# Comparing antibody variants against a Mycena Y3-like protein

Our target was the glycan binding protein Y3-like domain-containing protein from Mycena.

Target sequence: MFQNLISLLTVAVLATMANAEGCYNGGNTNASPCYYQFSEDFCSDVVYGTRSECHVLDSKTRCDFSVTGPSGNPAYSDCVYAMAQLNYFCSETGGLKTVNGYQYKLDPNDGGSC

Starting antibody Fv, with heavy (HC) and light (LC) chains each numbered sequentially: VH: QVQLQESGPGLVKPSETLSLTCTVSGFSVDGRFWHWVRQAPGKGLEWLGVIQYFLEPIYNTPFTSRLTISVDTSKNQFSLKLSSVTAADTAVYYCARFDGRSGMHWGQGTLVTVSS VL: EIVLTQSPDFQSVTPKEKVTITCRASQSVSKYLHWYQQKPDQSPKLLIKHASESVSGIPSRFSGSGSGTDFTLTINSLEAEDAATYYCQQQENQFTTFGQGTKLEIK

This is the structural model for those sequences.
């Protein structure tokens, strides 16, 4: 797996895998409603260090967001970029993406309650 | 708080390209979802398409061959181009921002007339 | 594409009466249906979001209900200023559609 950052504009096909980075392997739940309804709110509420939020999408689905990384302030534009890329490449499952030292999660989950 | 202002020519000749710009203030254009909606005189609201800065635009099916939506982050603007216009394209054109908390935030609209 | 069908297309009503406008979706949109009021030469104005949530600055006589495919906007004591065209909109994801509109006139 590549360790280096690859531009999503140039490697739409090369985005793979696995585990700590990339799309989740199970739980076929469409991430796009989570992304569309809540990702901006999550990115706008960014605080120092690590943060998680849960949003109820409907009676069947919740949306789990996180940013994980060193103390400091994750950039708003980096958060929006990461979520957009996760929605684009991982719309069927959600996933994890690292941008400038922060790992972002977009995670649609079964169960309509936080 | 977010302010959207449409601008462009009010009169366009048939067969030419209708071109509009939405200037965004109070918020960065590279964040949310940016929509174009139009309304022909006496008619209902018609969704044209949406763009998010990092992604390919999505167009309403009737417009896929004629419509281009784009973003200019340096000017904090997004734009609409509709090619090969006819009188049926005469409408008030609205730009809008989607906000999950409060729905669609609309510009004031600009009338574009297609006439010889 | 999700088609939204409003009913009625037009209604002439007496002030103080209760008015009900319906919107039916061709497939479920969950709670992600919004209602707008539009007066001549104005942009649409959000009245109700997420099927039933109130919006700041909107008179309490406006309320919404429903989920899934069947939705209702209610005006509980119509005022003369409520003469307008009303639209429902679904927006669960990037794709959105509008109902055809319901025009209310005051008698």

Every structure and outcome here was a computer prediction, not a laboratory measurement.

## 1. HC F33->Y/G100->Y

We began with two mutations. HC F33, in CDR-H1, rested against target Y35 and Y36, while HC G100, in CDR-H3, grazed target Q37. With both tyrosines included, the binder was predicted to fall far behind the parent sequence. No reliable pose emerged to show which mutation was responsible.

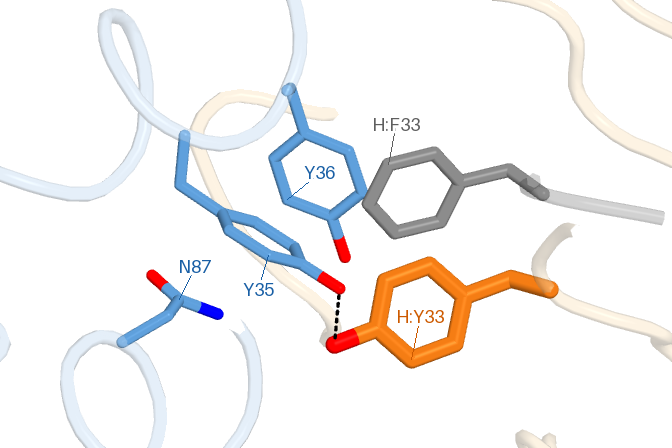
HC F33->Y, with the old side chain gray, the new one orange, and target Y35, Y36 and N87 blue. In every panel, a dashed line is a polar contact in that particular model; the description keeps to bonds found in a majority of the models.

## 2. HC F54->G

In CDR-H2, HC F54 lay against V80 and Y81 on a target helix. Engineered into the parent sequence, glycine greatly loosened predicted binding. The complex could not be placed with confidence, perhaps because this version of the binder relied on the ring's packing.

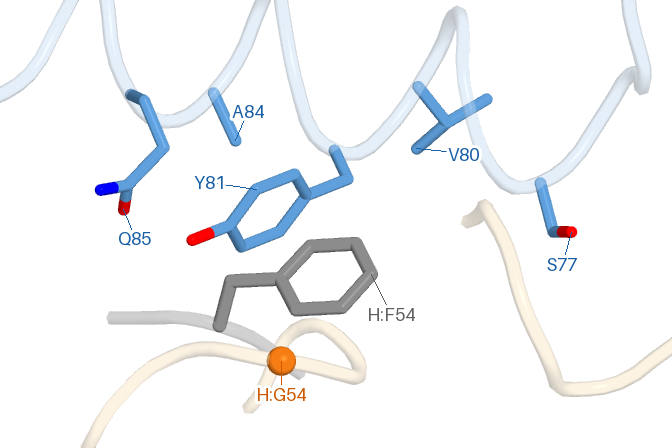
HC F54->G beside target V80, Y81, A84 and Q85.

## 3. HC E56->P

Further along that loop, HC E56 had no consistent partner. Modeling suggested that, with proline there, the binder gained affinity. The new ring settled against target Y88, probably adding nonpolar contact and perhaps stiffening the loop. This candidate became the parent sequence.

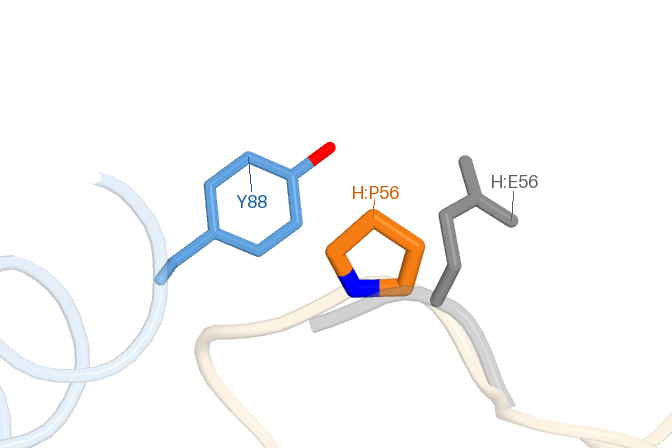
HC E56->P beside target Y88.

## 4. HC F54->G

With the proline in place, HC F54 still covered target V80 and Y81. The candidate carrying glycine was expected to underperform its parent sequence badly. Its pose was again uncertain, so the proline apparently could not compensate for the missing ring.

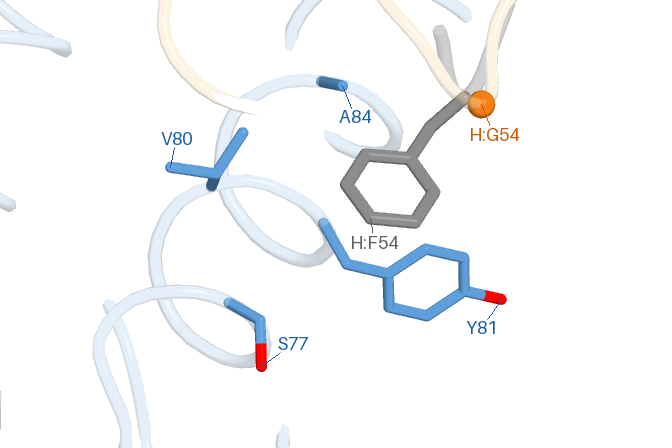
HC F54->G near target S77, V80, Y81 and A84.

## 5. HC R32->E/Q52->W

HC R32, in CDR-H1, formed a salt bridge with target E40 and a hydrogen bond with target Y76. HC Q52, in CDR-H2, skimmed target Y35, V80 and A84. Together, the mutations sharply weakened predicted binding and left no dependable pose. Charge repulsion and crowding by tryptophan were both plausible, but could not be separated.

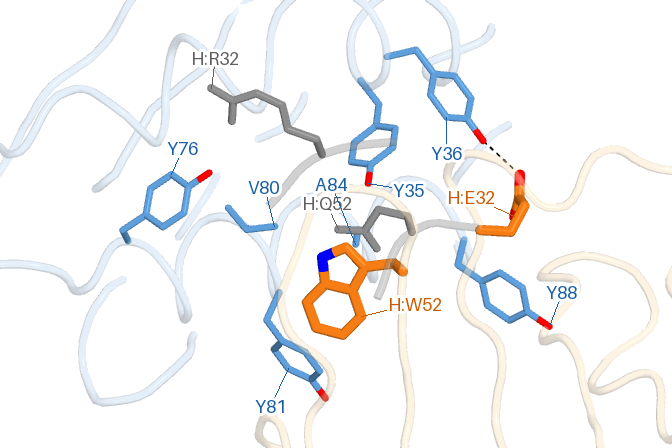
HC R32->E/Q52->W among target Y35, Y76, V80 and A84.

## 6. HC F54->G/LC E92->L

Here, removing the HC ring from target V80 and Y81 came with a mutation in CDR-L3. LC E92 touched target P33, hydrogen-bonded through its backbone to target Q37, and sat near the negatively charged target D58. Modeling suggested that this pair raised affinity.

HC G54 made no lasting contact, while LC L92 kept the glutamate's packing and backbone bond. LC S30 gained contact with target D58, and LC Q91 stopped packing against target Y36. Only the leucine distinguished this from candidate 4, so it accounted for the difference, probably by relieving charge repulsion. Both mutations were carried forward.

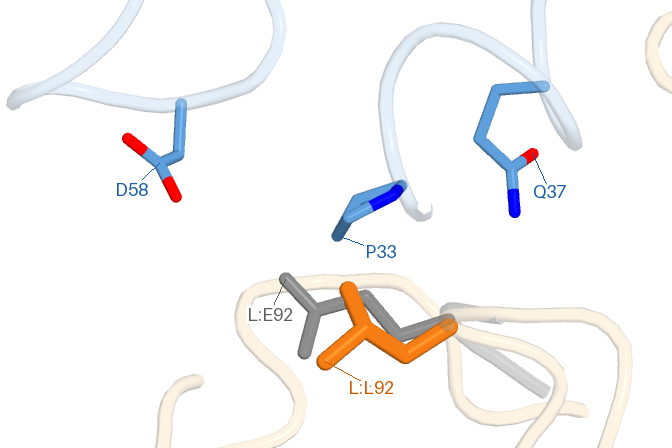
LC E92->L beside target P33, Q37 and D58.

## 7. HC G31->V

Back in CDR-H1, HC G31 just brushed target E40, Y76 and V80. With valine included, the binder was predicted to underperform the parent sequence. Valine did pack against target Y76 and V80, so the contacts did not explain the loss. The loop may have needed glycine's flexibility.

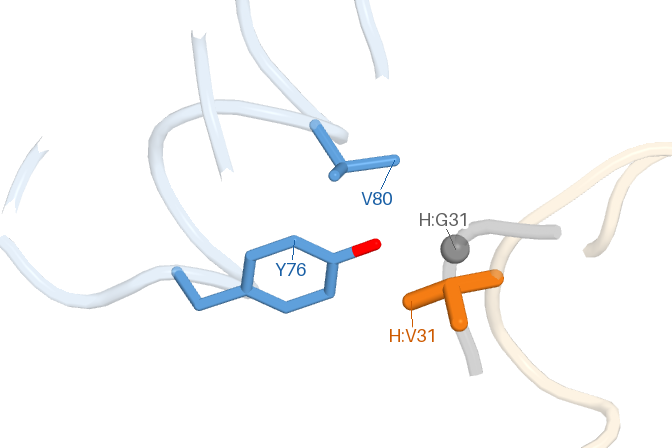
HC G31->V beside target Y76 and V80.

## 8. HC L55->V

HC L55, in CDR-H2, leaned on target A84. Introduced into the parent sequence, valine tightened predicted binding. It reached both target A84 and Y88, and the HC G54 backbone gained a hydrogen bond to target Q85. The shorter side chain probably let the loop sit closer to the helix. This became the parent sequence.

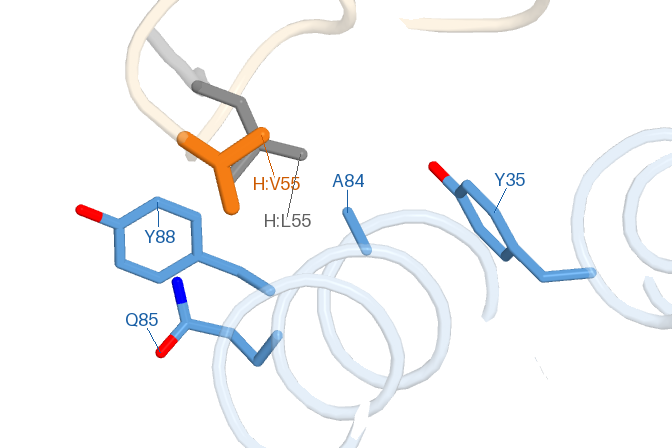
HC L55->V among target Y35, A84, Q85 and Y88.

## 9. HC F98->I

In CDR-H3, HC F98 pressed against target Y36. Modeling suggested that, upon mutation to isoleucine, the binder lost much of its affinity. Isoleucine still touched that tyrosine, but HC H35 lost its hydrogen bond to it. A branched side chain may have positioned the target ring less well than a flat one.

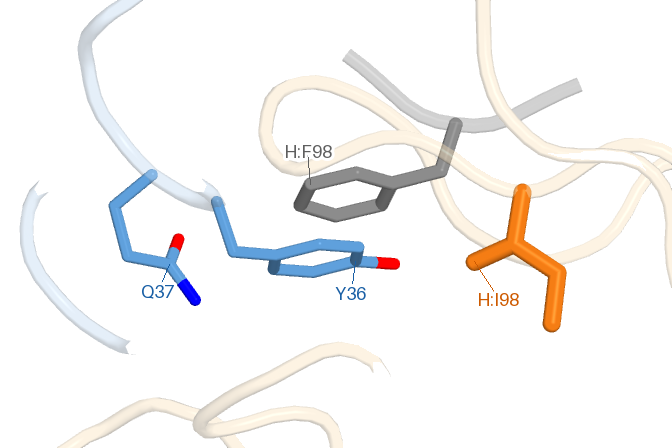
HC F98->I beside target Y36 and Q37.

## 10. HC F27->Y/LC S30->K

HC F27, in CDR-H1, hardly reached target Y76, while LC S30, in CDR-L1, lay against target D58. With both mutations, the binder was expected to track the parent sequence closely. HC Y27 found no stable partner, whereas LC K30 contacted target L57 and formed a salt bridge with target D58. The cost of shedding water may have offset that bridge. Neither mutation was kept.

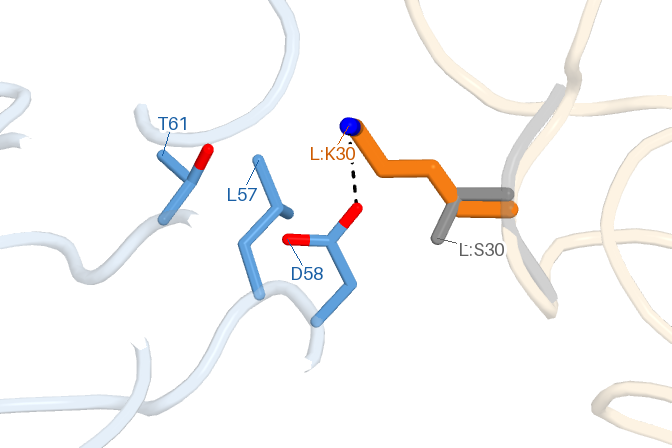
LC S30->K near target L57, D58 and T61.

## 11. HC R101->G

HC R101, in CDR-H3, made a salt bridge with target D41. Placed in the parent sequence, glycine preserved predicted binding. It had no regular target contact, suggesting that the bridge had contributed little overall. The parent sequence stayed unchanged.

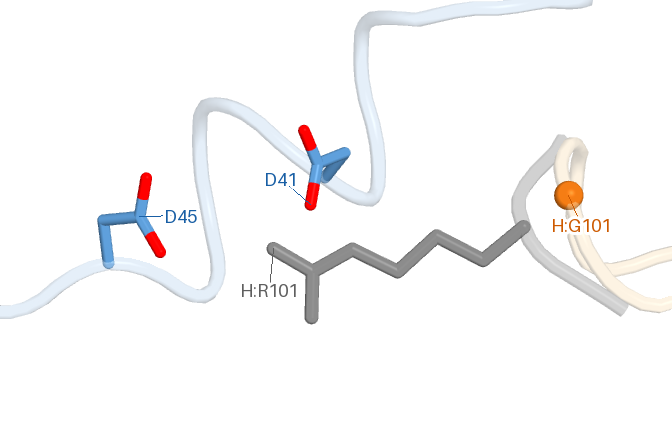
HC R101->G near target D41 and D45.

## 12. HC F98->M

We returned to HC F98 and its contact with target Y36. Modeling suggested that, with methionine, the binder lost affinity. Both HC M98 and LC Q91 packed against that tyrosine. The penalty was milder than with isoleucine, perhaps because a flexible chain imitated the aromatic ring better, though still imperfectly.

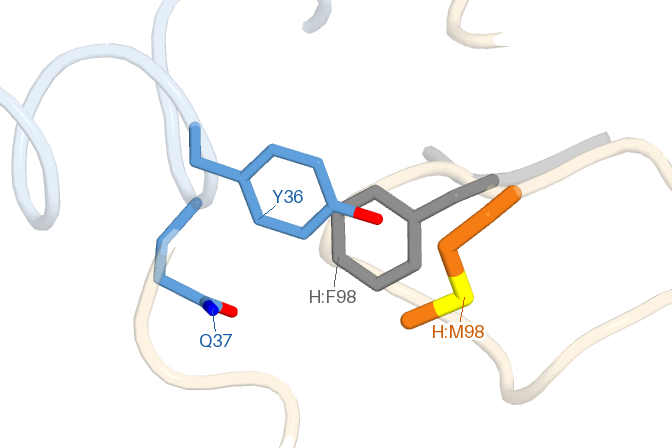
HC F98->M beside target Y36 and Q37.

## 13. LC K31->L

LC K31, in CDR-L1, made only glancing contact with target L57. With leucine there, the candidate was predicted to match the parent sequence. Leucine did not engage the target consistently, so this position seemed peripheral. The lysine was retained.

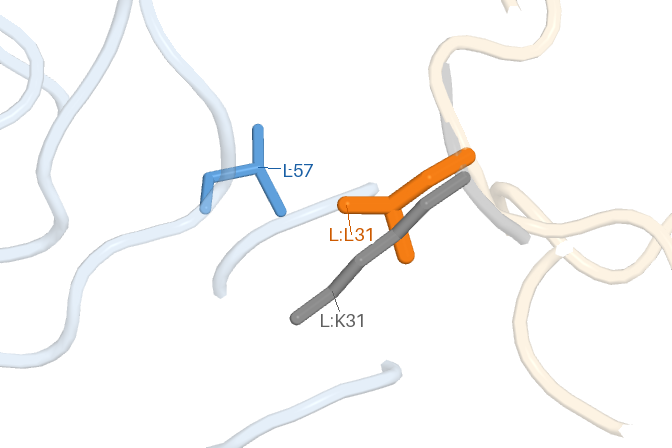
LC K31->L near target L57.

## 14. HC Y53->L

HC Y53, in CDR-H2, lightly touched target A84. Built into the parent sequence, leucine left predicted binding about the same. Its contact was equally faint, suggesting that the ring had mattered little. This mutation was not carried forward.

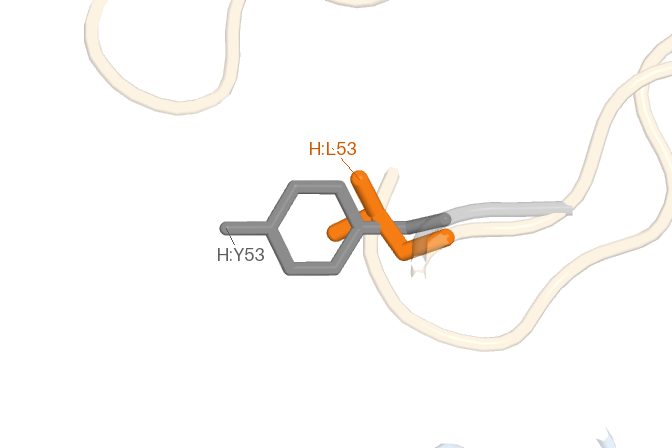
HC Y53->L, with no target residue close enough to draw.

## 15. LC Y32->V

LC Y32, in CDR-L1, lay across target Q37 and L57 and hydrogen-bonded to the latter's backbone. Modeling suggested a large loss of affinity with valine, which kept only the target Q37 contact.

Although LC S30 took over the bond to target L57, CDR-L3 suffered. LC L92 lost its backbone bond to target Q37, LC N93 its packing against target S32, and LC Q94 its packing against target Y35. The tyrosine probably helped seat that neighboring loop.

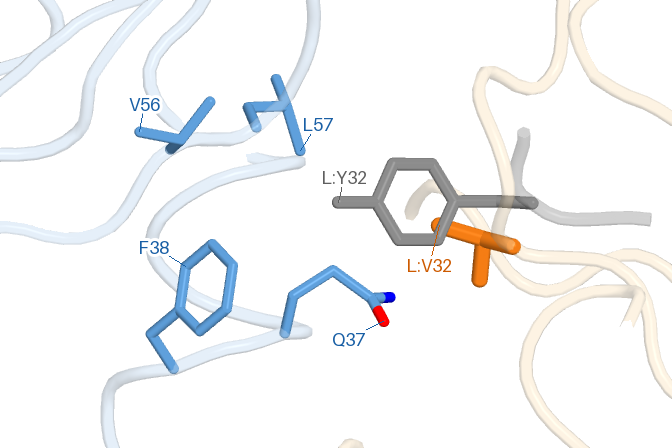
LC Y32->V among target Q37, F38, V56 and L57.

## 16. LC Y32->L

Next, leucine replaced the same tyrosine spanning target Q37 and L57. With this mutation, the binder was expected to trail the parent sequence by a wide margin.

Leucine reached both residues but could not supply the hydrogen bond. The LC L92 bond to target Q37 and LC Q94 contact with target Y35 disappeared again, and HC D99 approached the like-charged target D41. Nonpolar bulk alone was apparently insufficient.

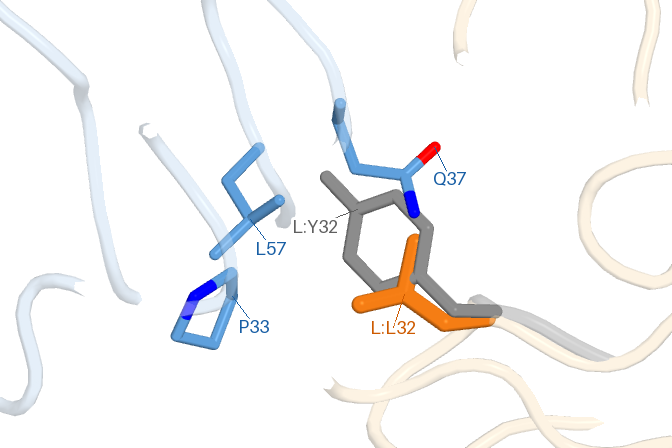
LC Y32->L near target P33, Q37 and L57, with the old binder overlaid on the new pose.

## 17. HC F98->Y/LC Q91->T

HC F98 packed against target Y36, while LC Q91, in CDR-L3, hydrogen-bonded to that residue and, through its backbone, to target Q37. Engineered together, the mutations preserved predicted binding.

HC Y98 kept the packing and also contacted and hydrogen-bonded to target Q37. LC T91 retained only the backbone bond. A gain may have balanced a loss, but neither mutation was tested alone, and neither was kept.

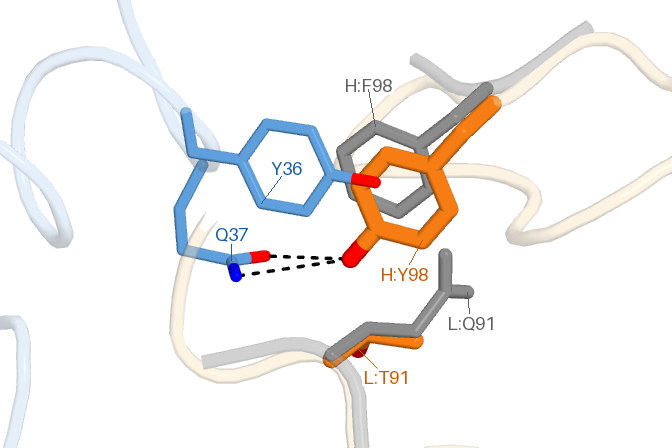
HC F98->Y/LC Q91->T beside target Y36 and Q37.

## What the predictions favored

Candidate 8 ranked highest, combining HC F54->G/L55->V/E56->P with LC E92->L, and was predicted to bind far better than the starting design.

Its sequence: VH: QVQLQESGPGLVKPSETLSLTCTVSGFSVDGRFWHWVRQAPGKGLEWLGVIQYGVPPIYNTPFTSRLTISVDTSKNQFSLKLSSVTAADTAVYYCARFDGRSGMHWGQGTLVTVSS VL: EIVLTQSPDFQSVTPKEKVTITCRASQSVSKYLHWYQQKPDQSPKLLIKHASESVSGIPSRFSGSGSGTDFTLTINSLEAEDAATYYCQQQLNQFTTFGQGTKLEIK

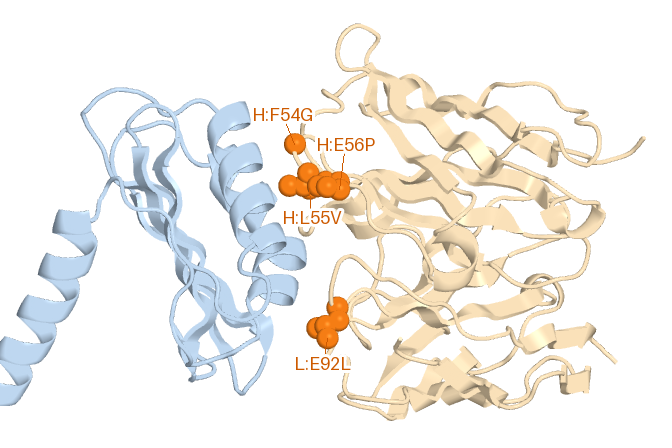
The final complex, with the target pale blue, the binder pale orange, and side chains differing from the start as orange spheres.

So what did this target want? The predictions favored aromatic side chains around target Y36, Q37 and L57: phenylalanine at HC 98, or possibly tyrosine, and tyrosine at LC 32 for both packing and hydrogen bonding. HC F33, HC H35 and CDR-L3 surrounded this core, while HC R32 paired with target E40, although its contribution was never isolated.

Against target A84 and Y88, the models preferred compact nonpolar residues, valine at HC 55 and proline at HC 56. Near target D58, they preferred uncharged leucine to glutamate at LC 92. HC 53, HC 101 and LC 31 tolerated the mutations tried.

The choices to avoid, by these predictions, were aliphatic replacements at HC 98 or LC 32, valine at HC 31, and glycine at HC 54 while LC 92 remained acidic.